# Side-chain swaps in a nanobody against a Bdellovibrionales four helix bundle protein

Target, a four helix bundle protein from Bdellovibrionales: MIEKFDAFVLAKEFYDKSKYLKLPPFLKDQLLRASSSIALNLAEGSGKRTLEDQRRFYSIAFGSLRECQAILMLENINDPNLIKMADRLGAMLFKLSRSKTEKTDRKQ

Starting nanobody, numbered sequentially along the chain: QVQLQESGGGLVQAGGSLRLSCAASGNISSISITGWYRQAPGKEREFVASILSSGFIFYADSVKGRFTISRDNAKNTVYLQMNSLKPEDTAVYYCAVNLKRPSIYPEELDYWGQGTQVTVSS

Co-folded model of the target and the binder:
């Protein structure tokens, strides 16, 4: 509930800061698409009725965050605030995508 | 396959109002996001407003407070109420949807309407 809202706010901040990074145009475009995907999939997942549907969208958001991190690494972006935001967002998405009652899927 | 049909465009004086409609048909149950976009002559197509299947709404800064997006699920129609129109709002307005995942980027949207002209006279 409150964690979903906090995750969305952080995702939006990450997206807004990503707009101002100096990157090659192709990678900038990829970063903005991936970072916006985090916020949009958080919003879409929050409206789903079943835990399985919610987890699907939160997993997409988590994958998009990993894509953002990979782009930052490829371009040697060492902005400490951006890295901290990505780390915090990752922790929130991990919690949202994995409930305690469904951790029986470790065989996956 | 999804088909989209826009309506409600026209000529209006600055300060006036218009309401655009986007009626969706076909395999509409999988729509994740419906959005409005606009393209002025010589410019790239730009995001205006969107509504997710979850009901979450997002606006471009340039229209926030003046435009309102809404959805009528019984009619499978998304509306854009445009108030306090300005000459810079003049554009062809398009409705677009995505089926797989939400996006606001035009290049990632699966289906588009034909567009409806909105002209705001000074």
């Amino acid at each position: 509930m409150i964690e979903k809202f906090d995750a969305f706010v952080l995702a939006k901040e990450f997206y807004d800061k990503s707009k101002y990074l100096k990157l090659p145009p192709f990678l900038k475009d990829q970063l903005l698409r991936a970072s916006s995907s985090i916020a949009l999939n958080l919003a879409e997942g929050s409206g789903k009725r079943t835990l399985e549907d919610q987890r699907r969208f939160y997993s997409i958001a988590f994958g998009s965050l990993r894509e953002c991190q990979a782009i930052l690494m490829l371009e040697n972006i060492n902005d400490p605030n951006l890295i901290k935001m990505a780390d915090r967002l990752g922790a929130m998405l991990f919690k949202l995508s994995r409930s305690k009652t469904e951790k029986t899927d470790r065989k996956q | 396959q999804v088909q989209l049909q826009e309506s409600g465009g026209g000529l209006v004086q600055a300060g006036g109002s218009l309401r655009l409609s986007c009626a969706a048909s076909g395999n509409i149950s999988s729509i994740s996001i419906t959005g409005w976009y606009r393209q002025a002559p010589g410019k790239e197509r730009e995001f205006v407003a969107s509504i997710l299947s979850s009901g979450f709404i997002f606006y471009a800064d340039s229209v926030k407070g003046r435009f309102t997006i809404s959805r009528d699920n019984a009619k499978n129609t998304v509306y854009l109420q445009m108030n306090s129109l300005k000459p810079e709002d003049t554009a062809v307005y398009y409705c677009a949807v995505n089926l797989k995942r939400p996006s606001i980027y035009p290049e990632e949207l699966d289906y588009w309407g034909q567009g409806t002209q909105v002209t705001v006279s000074s």

All structures and outcomes here were computed, and none was measured in an experiment.

1. Swapping S to H at position 54 and E to F at position 108 was worth a look, because it greatly impaired predicted binding. In the starting template, S54 in CDR2 hydrogen-bonded to target A43 and E44, and E108 in CDR3 formed a salt bridge with target R33. The variant could not be placed reliably, and either swap could have been responsible.

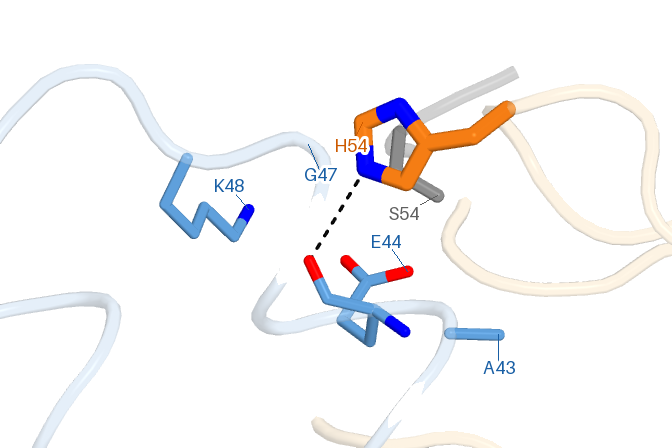
S to H at position 54, with the old side chain gray, the new one orange, and target A43, E44, G47 and K48 blue. Only one of the repeated predictions is pictured each time, with dashes for its possible hydrogen bonds; the text goes by what most predictions agree on, which may be fewer bonds.

2. Swapping S to Q at position 53 and Y to F at position 105 left the predicted hold on the target about as it was. Q53 lost serine's hydrogen bond to target E44 and only grazed E44 and K48. F105 lay against target L32 and R33 as tyrosine had, suggesting that the ring sufficed in this setting. Neither swap was kept.

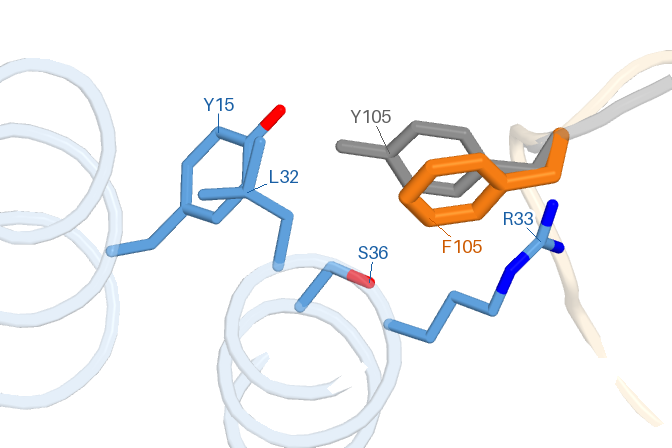
Y to F at position 105, beside target Y15, L32, R33 and S36.

3. With L to R at position 52, the binder was expected to bind far less avidly. L52 in CDR2 had rested on target L40, A43 and E44, and the variant had no dependable binding geometry. A charged group probably suited this partly hydrophobic patch poorly, even with a glutamate nearby.

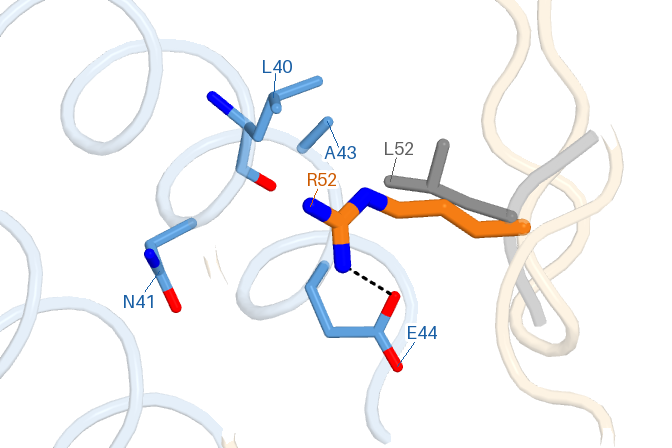
L to R at position 52, among target L40, N41, A43 and E44.

4. Consider L to N at position 52 with S to G at position 103. Relative to the template, predicted affinity was sharply lowered, and the complex became uncertain. S103 had only brushed target L40, whereas L52 sat against it. Losing the hydrophobic leucine was the likelier cause, though this step did not separate the swaps.

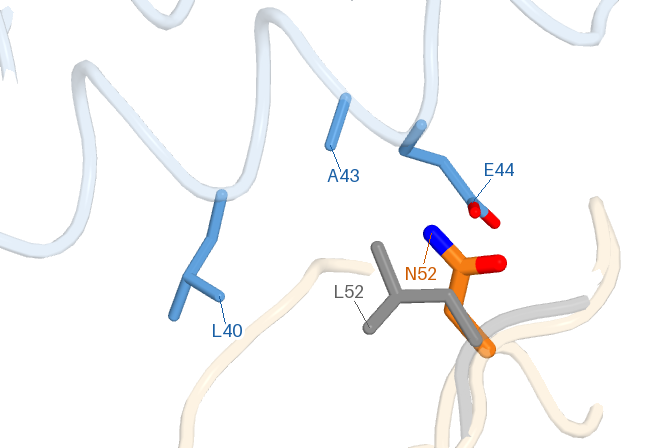
L to N at position 52, overlaid on the template's pose by target L40, A43 and E44.

5. The variant with S to K at position 32 and S to A at position 54 showed a loss in predicted affinity. Binder S32 in CDR1 had just reached target E44, while S54 had hydrogen-bonded to target A43 and E44. Without a trustworthy new structure, the contacts could not say which swap mattered.

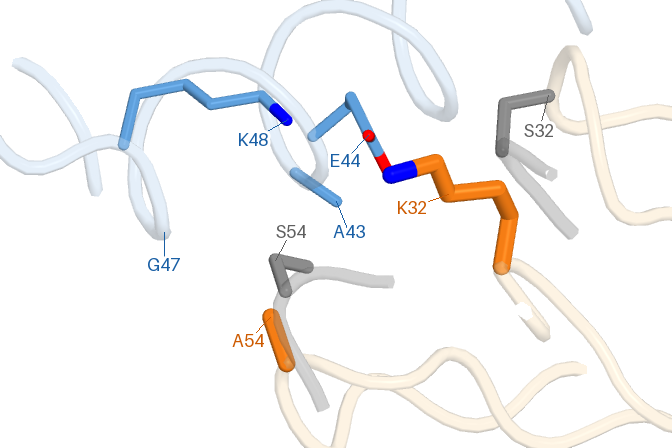
S to A at position 54 and S to K at position 32, near target A43, E44, G47 and K48.

6. S to R at position 54 deserved a look, because it impaired modelled binding. No clear arrangement replaced serine's hydrogen bonds to target A43 and E44. Arginine may have been too bulky for a position so close to the target's helical backbone.

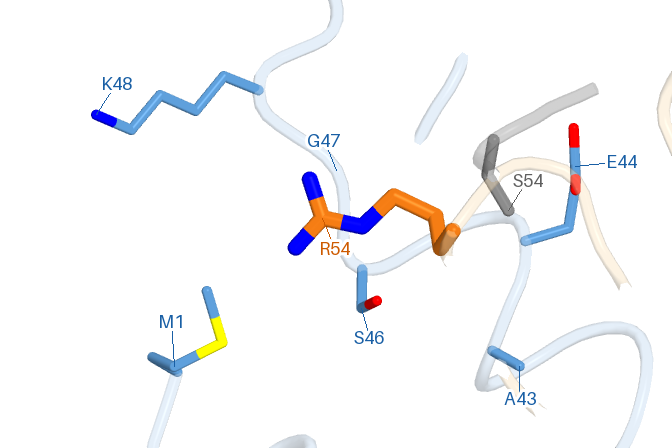
S to R at position 54, with target A43, E44, S46, G47 and K48.

7. Swapping L to N at position 52 and Y to N at position 105 left the predicted hold much looser. The old side chains had covered the target around L40 and R33, respectively. Small polar amides presumably could not replace that packing, although the variant's own contacts were unresolved.

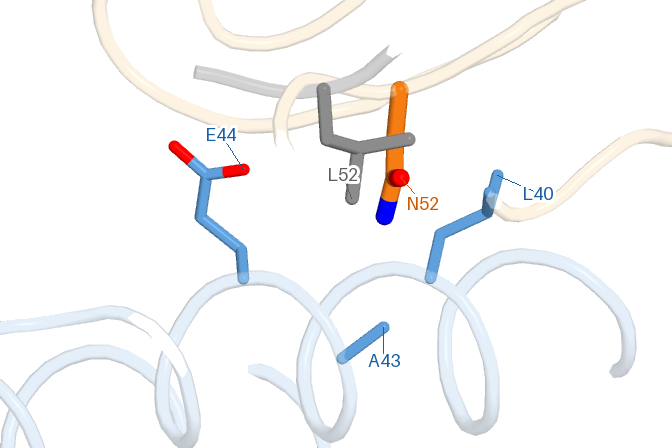
L to N at position 52, facing target L40, A43 and E44.

8. With S to G at position 32 and P to T at position 102, the binder was predicted to bind less avidly. P102 in CDR3 had leaned on target L40, N41 and E44, while binder S32 made little contact. Threonine may have fitted that surface less well, or glycine may have loosened CDR1, but the structure was too uncertain to tell.

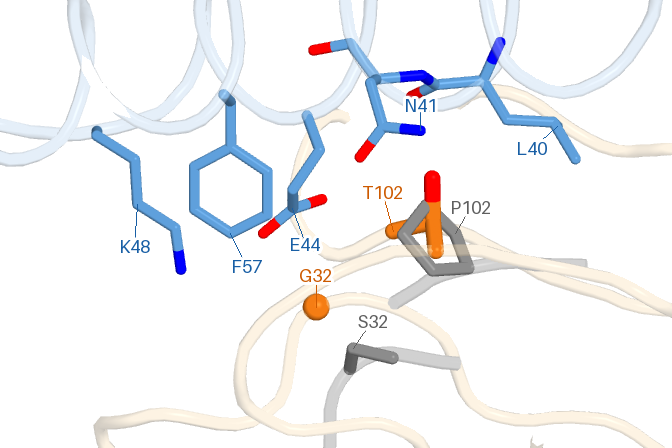
P to T at position 102 and S to G at position 32, near target L40, N41, E44 and F57.

9. Consider S to L at position 32 with P to L at position 102. Predicted affinity was greatly raised, and this became the template. L102 kept proline's contacts with target L40, N41 and E44 and also reached target F57, as did binder L32. Together, the leucines appeared to give that aromatic ring hydrophobic cover that serine and proline had not provided.

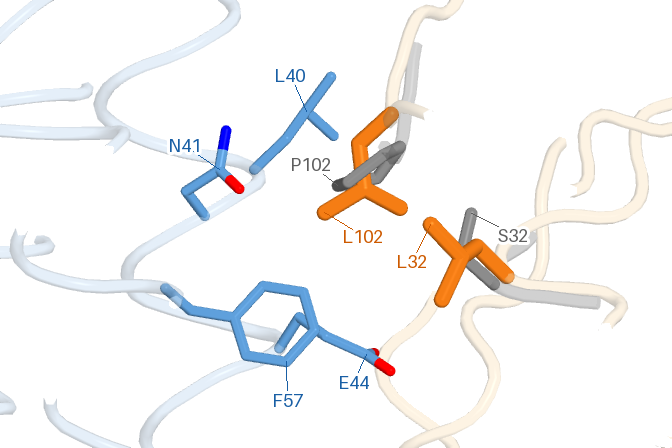
P to L at position 102 and S to L at position 32, with target L40, N41, E44 and F57.

10. The variant with S to A at position 54 and S to G at position 103 showed a gain in computed affinity, and both swaps were carried forward. A54 gave up a side-chain hydrogen bond to target E44, kept the backbone bond and packing, and added contact with target G47. G103, like serine, only skimmed target L40. Elsewhere, binder L52 left target A43, S53 lost its hydrogen bond to target E44, and E108 lost its salt bridge to target R33. The contacts therefore did not readily explain the gain.

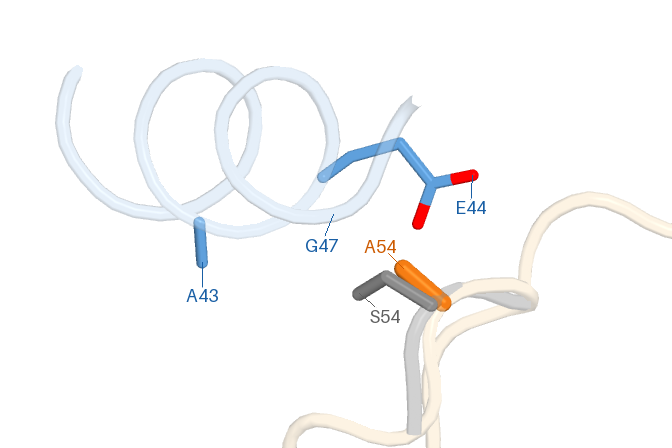
S to A at position 54, next to target A43, E44 and G47.

11. L to S at position 32 merited attention, because it severely impaired predicted binding. Binder L32 had rested against target F57, and restoring serine left no convincing complex. This swap isolated the leucine's importance, which plausibly came from its greater reach and nonpolar surface.

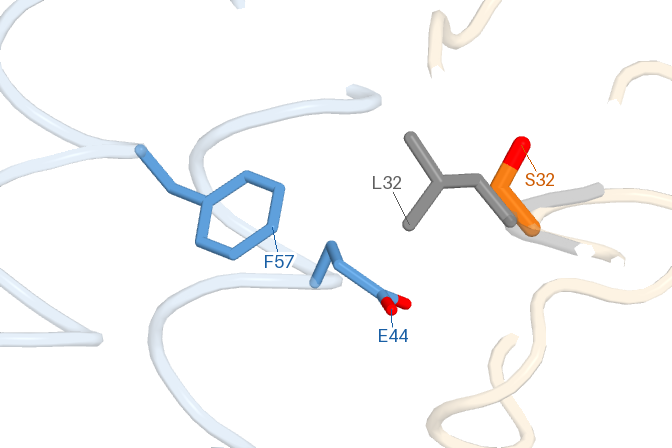
L to S at binder position 32, beside target E44 and F57.

12. F to W at position 58 left the modelled hold tighter, and this variant became the template. F58 in CDR2 had touched target F8 and L40. Tryptophan gave up F8, kept L40 and spread onto target K12, Y15, S36 and A39. Its larger ring system seemed to span the neighbouring helices better.

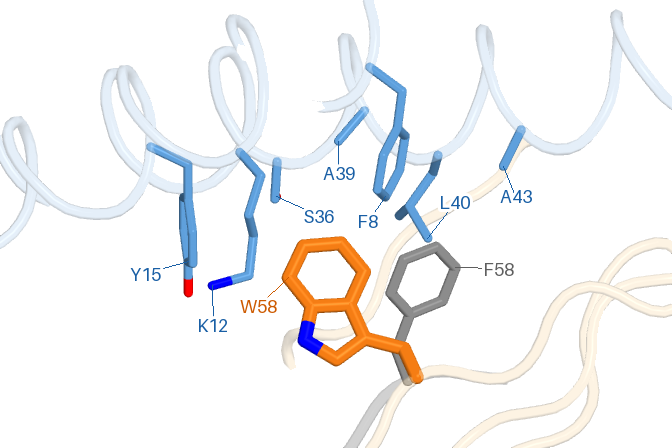
F to W at position 58, among target F8, K12, Y15, S36, A39 and L40.

13. With S to P at position 53 and I to R at position 104, the binder was expected to bind much less avidly, and its placement was unreliable. S53 had been peripheral, while I104 had sat on target S36 and L40. Arginine may have disrupted that packing, or proline may have distorted CDR2.

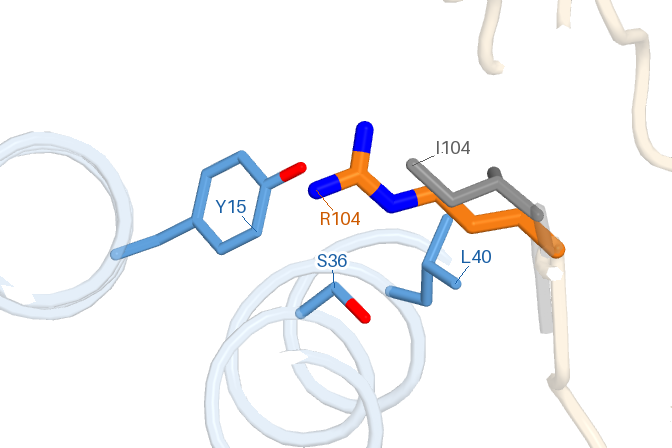
I to R at position 104, superimposed on the template's pose near target Y15, S36 and L40.

14. Consider Y to F at position 105 with E to Y at position 108. Predicted affinity fell steeply, with no well-defined complex. In this template, Y105 hydrogen-bonded to target Y15, which phenylalanine could not do, and E108 lay against target R33. F105 had been tolerated in step 2, so either the hydroxyl had become important or replacing the acidic E108 was costly.

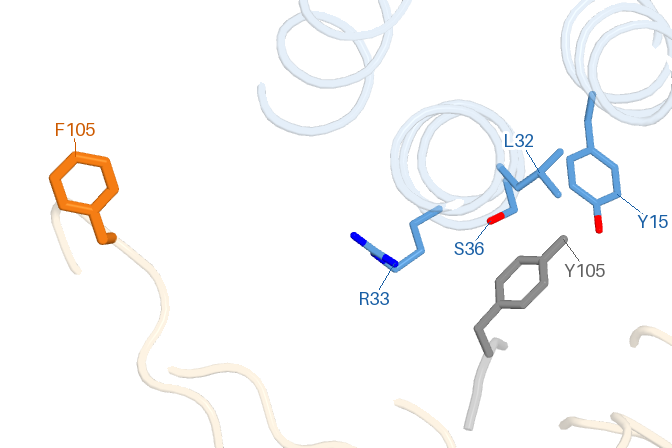
Y to F at position 105, laid over the template's pose by target Y15, L32, R33 and S36.

15. The variant with F to I at position 56 and G to D at position 103 showed a large loss in predicted affinity. F56 had covered target F8 and A43, and G103 had lain at the edge of target L40. No reliable new contacts emerged, so the missing aromatic ring and the added charge both remained possible causes.

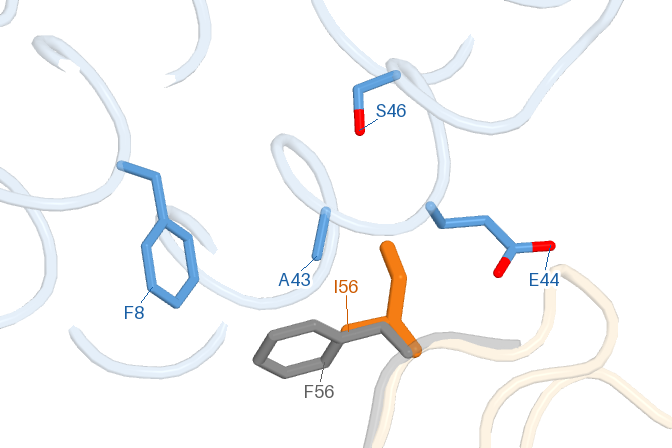
F to I at position 56, set on the template's pose with target F8, A43, E44 and S46.

16. Y to N at position 105 was worth examining, because it badly impaired computed binding. Tyrosine had nestled against target Y15, L32 and R33 and hydrogen-bonded to Y15. The variant had no settled position on the target, and asparagine was probably too short and polar to stand in for the ring.

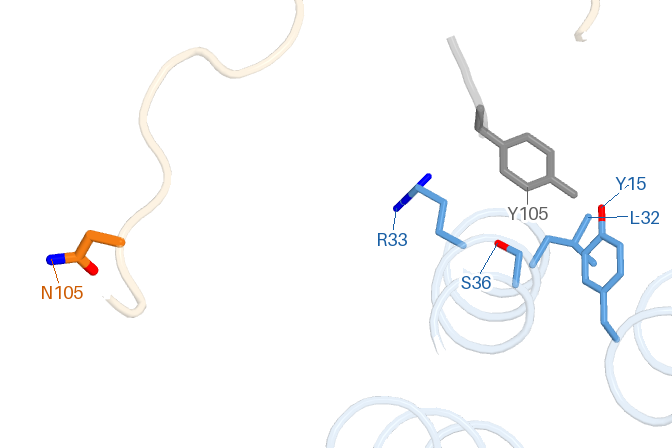
Y to N at position 105, overlaid on the template's pose near target Y15, L32, R33 and S36.

17. Swapping L to R at position 32 and I to Q at position 104 left the predicted hold far looser. Binder L32 now only grazed target E44 and F57, while I104 still rested on target S36 and L40. Trading hydrophobic side chains for polar ones likely hurt, but the uncertain structure could not apportion the loss.

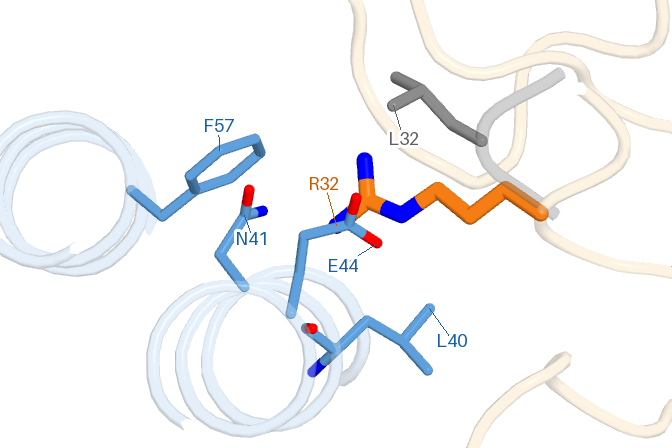
L to R at binder position 32, with target L40, N41, E44 and F57.

The best design was the template from step 12, which carried the new residues L32, A54, W58, L102 and G103. It had a confidently modelled interface and was predicted to bind far better than the start.

Final sequence: QVQLQESGGGLVQAGGSLRLSCAASGNISSILITGWYRQAPGKEREFVASILSAGFIWYADSVKGRFTISRDNAKNTVYLQMNSLKPEDTAVYYCAVNLKRLGIYPEELDYWGQGTQVTVSS

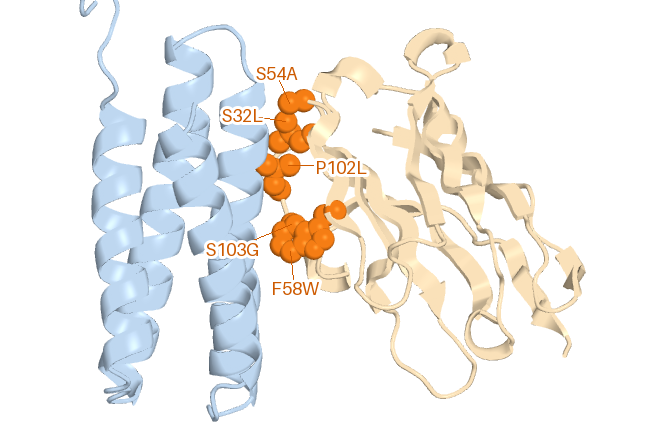
The whole final complex, with the target pale blue, the binder pale orange, and side chains that differ from the start as orange spheres.

Overall, the predictions favored hydrophobic cover over the target's helical face around L40. On the binder, that meant leucines at 52 and 102, isoleucine at 104, and a leucine at 32 near target F57. Binder aromatics extended the patch, with F56 on target F8 and A43, W58 across the helices, and Y105 against target Y15, L32 and R33. A small residue at binder position 54 suited the backbone hydrogen bond to target E44. Binder E107 retained a salt bridge to target R33, though it was never varied.

The predictions disfavored polar or charged replacements for the binder's leucines at 32 and 52, bulky residues at 54, and a small polar side chain at 105. Polar residues at 104, aromatics at 108, proline at 53, isoleucine at 56 and aspartate at 103 also looked best avoided, although each was seen only alongside another swap.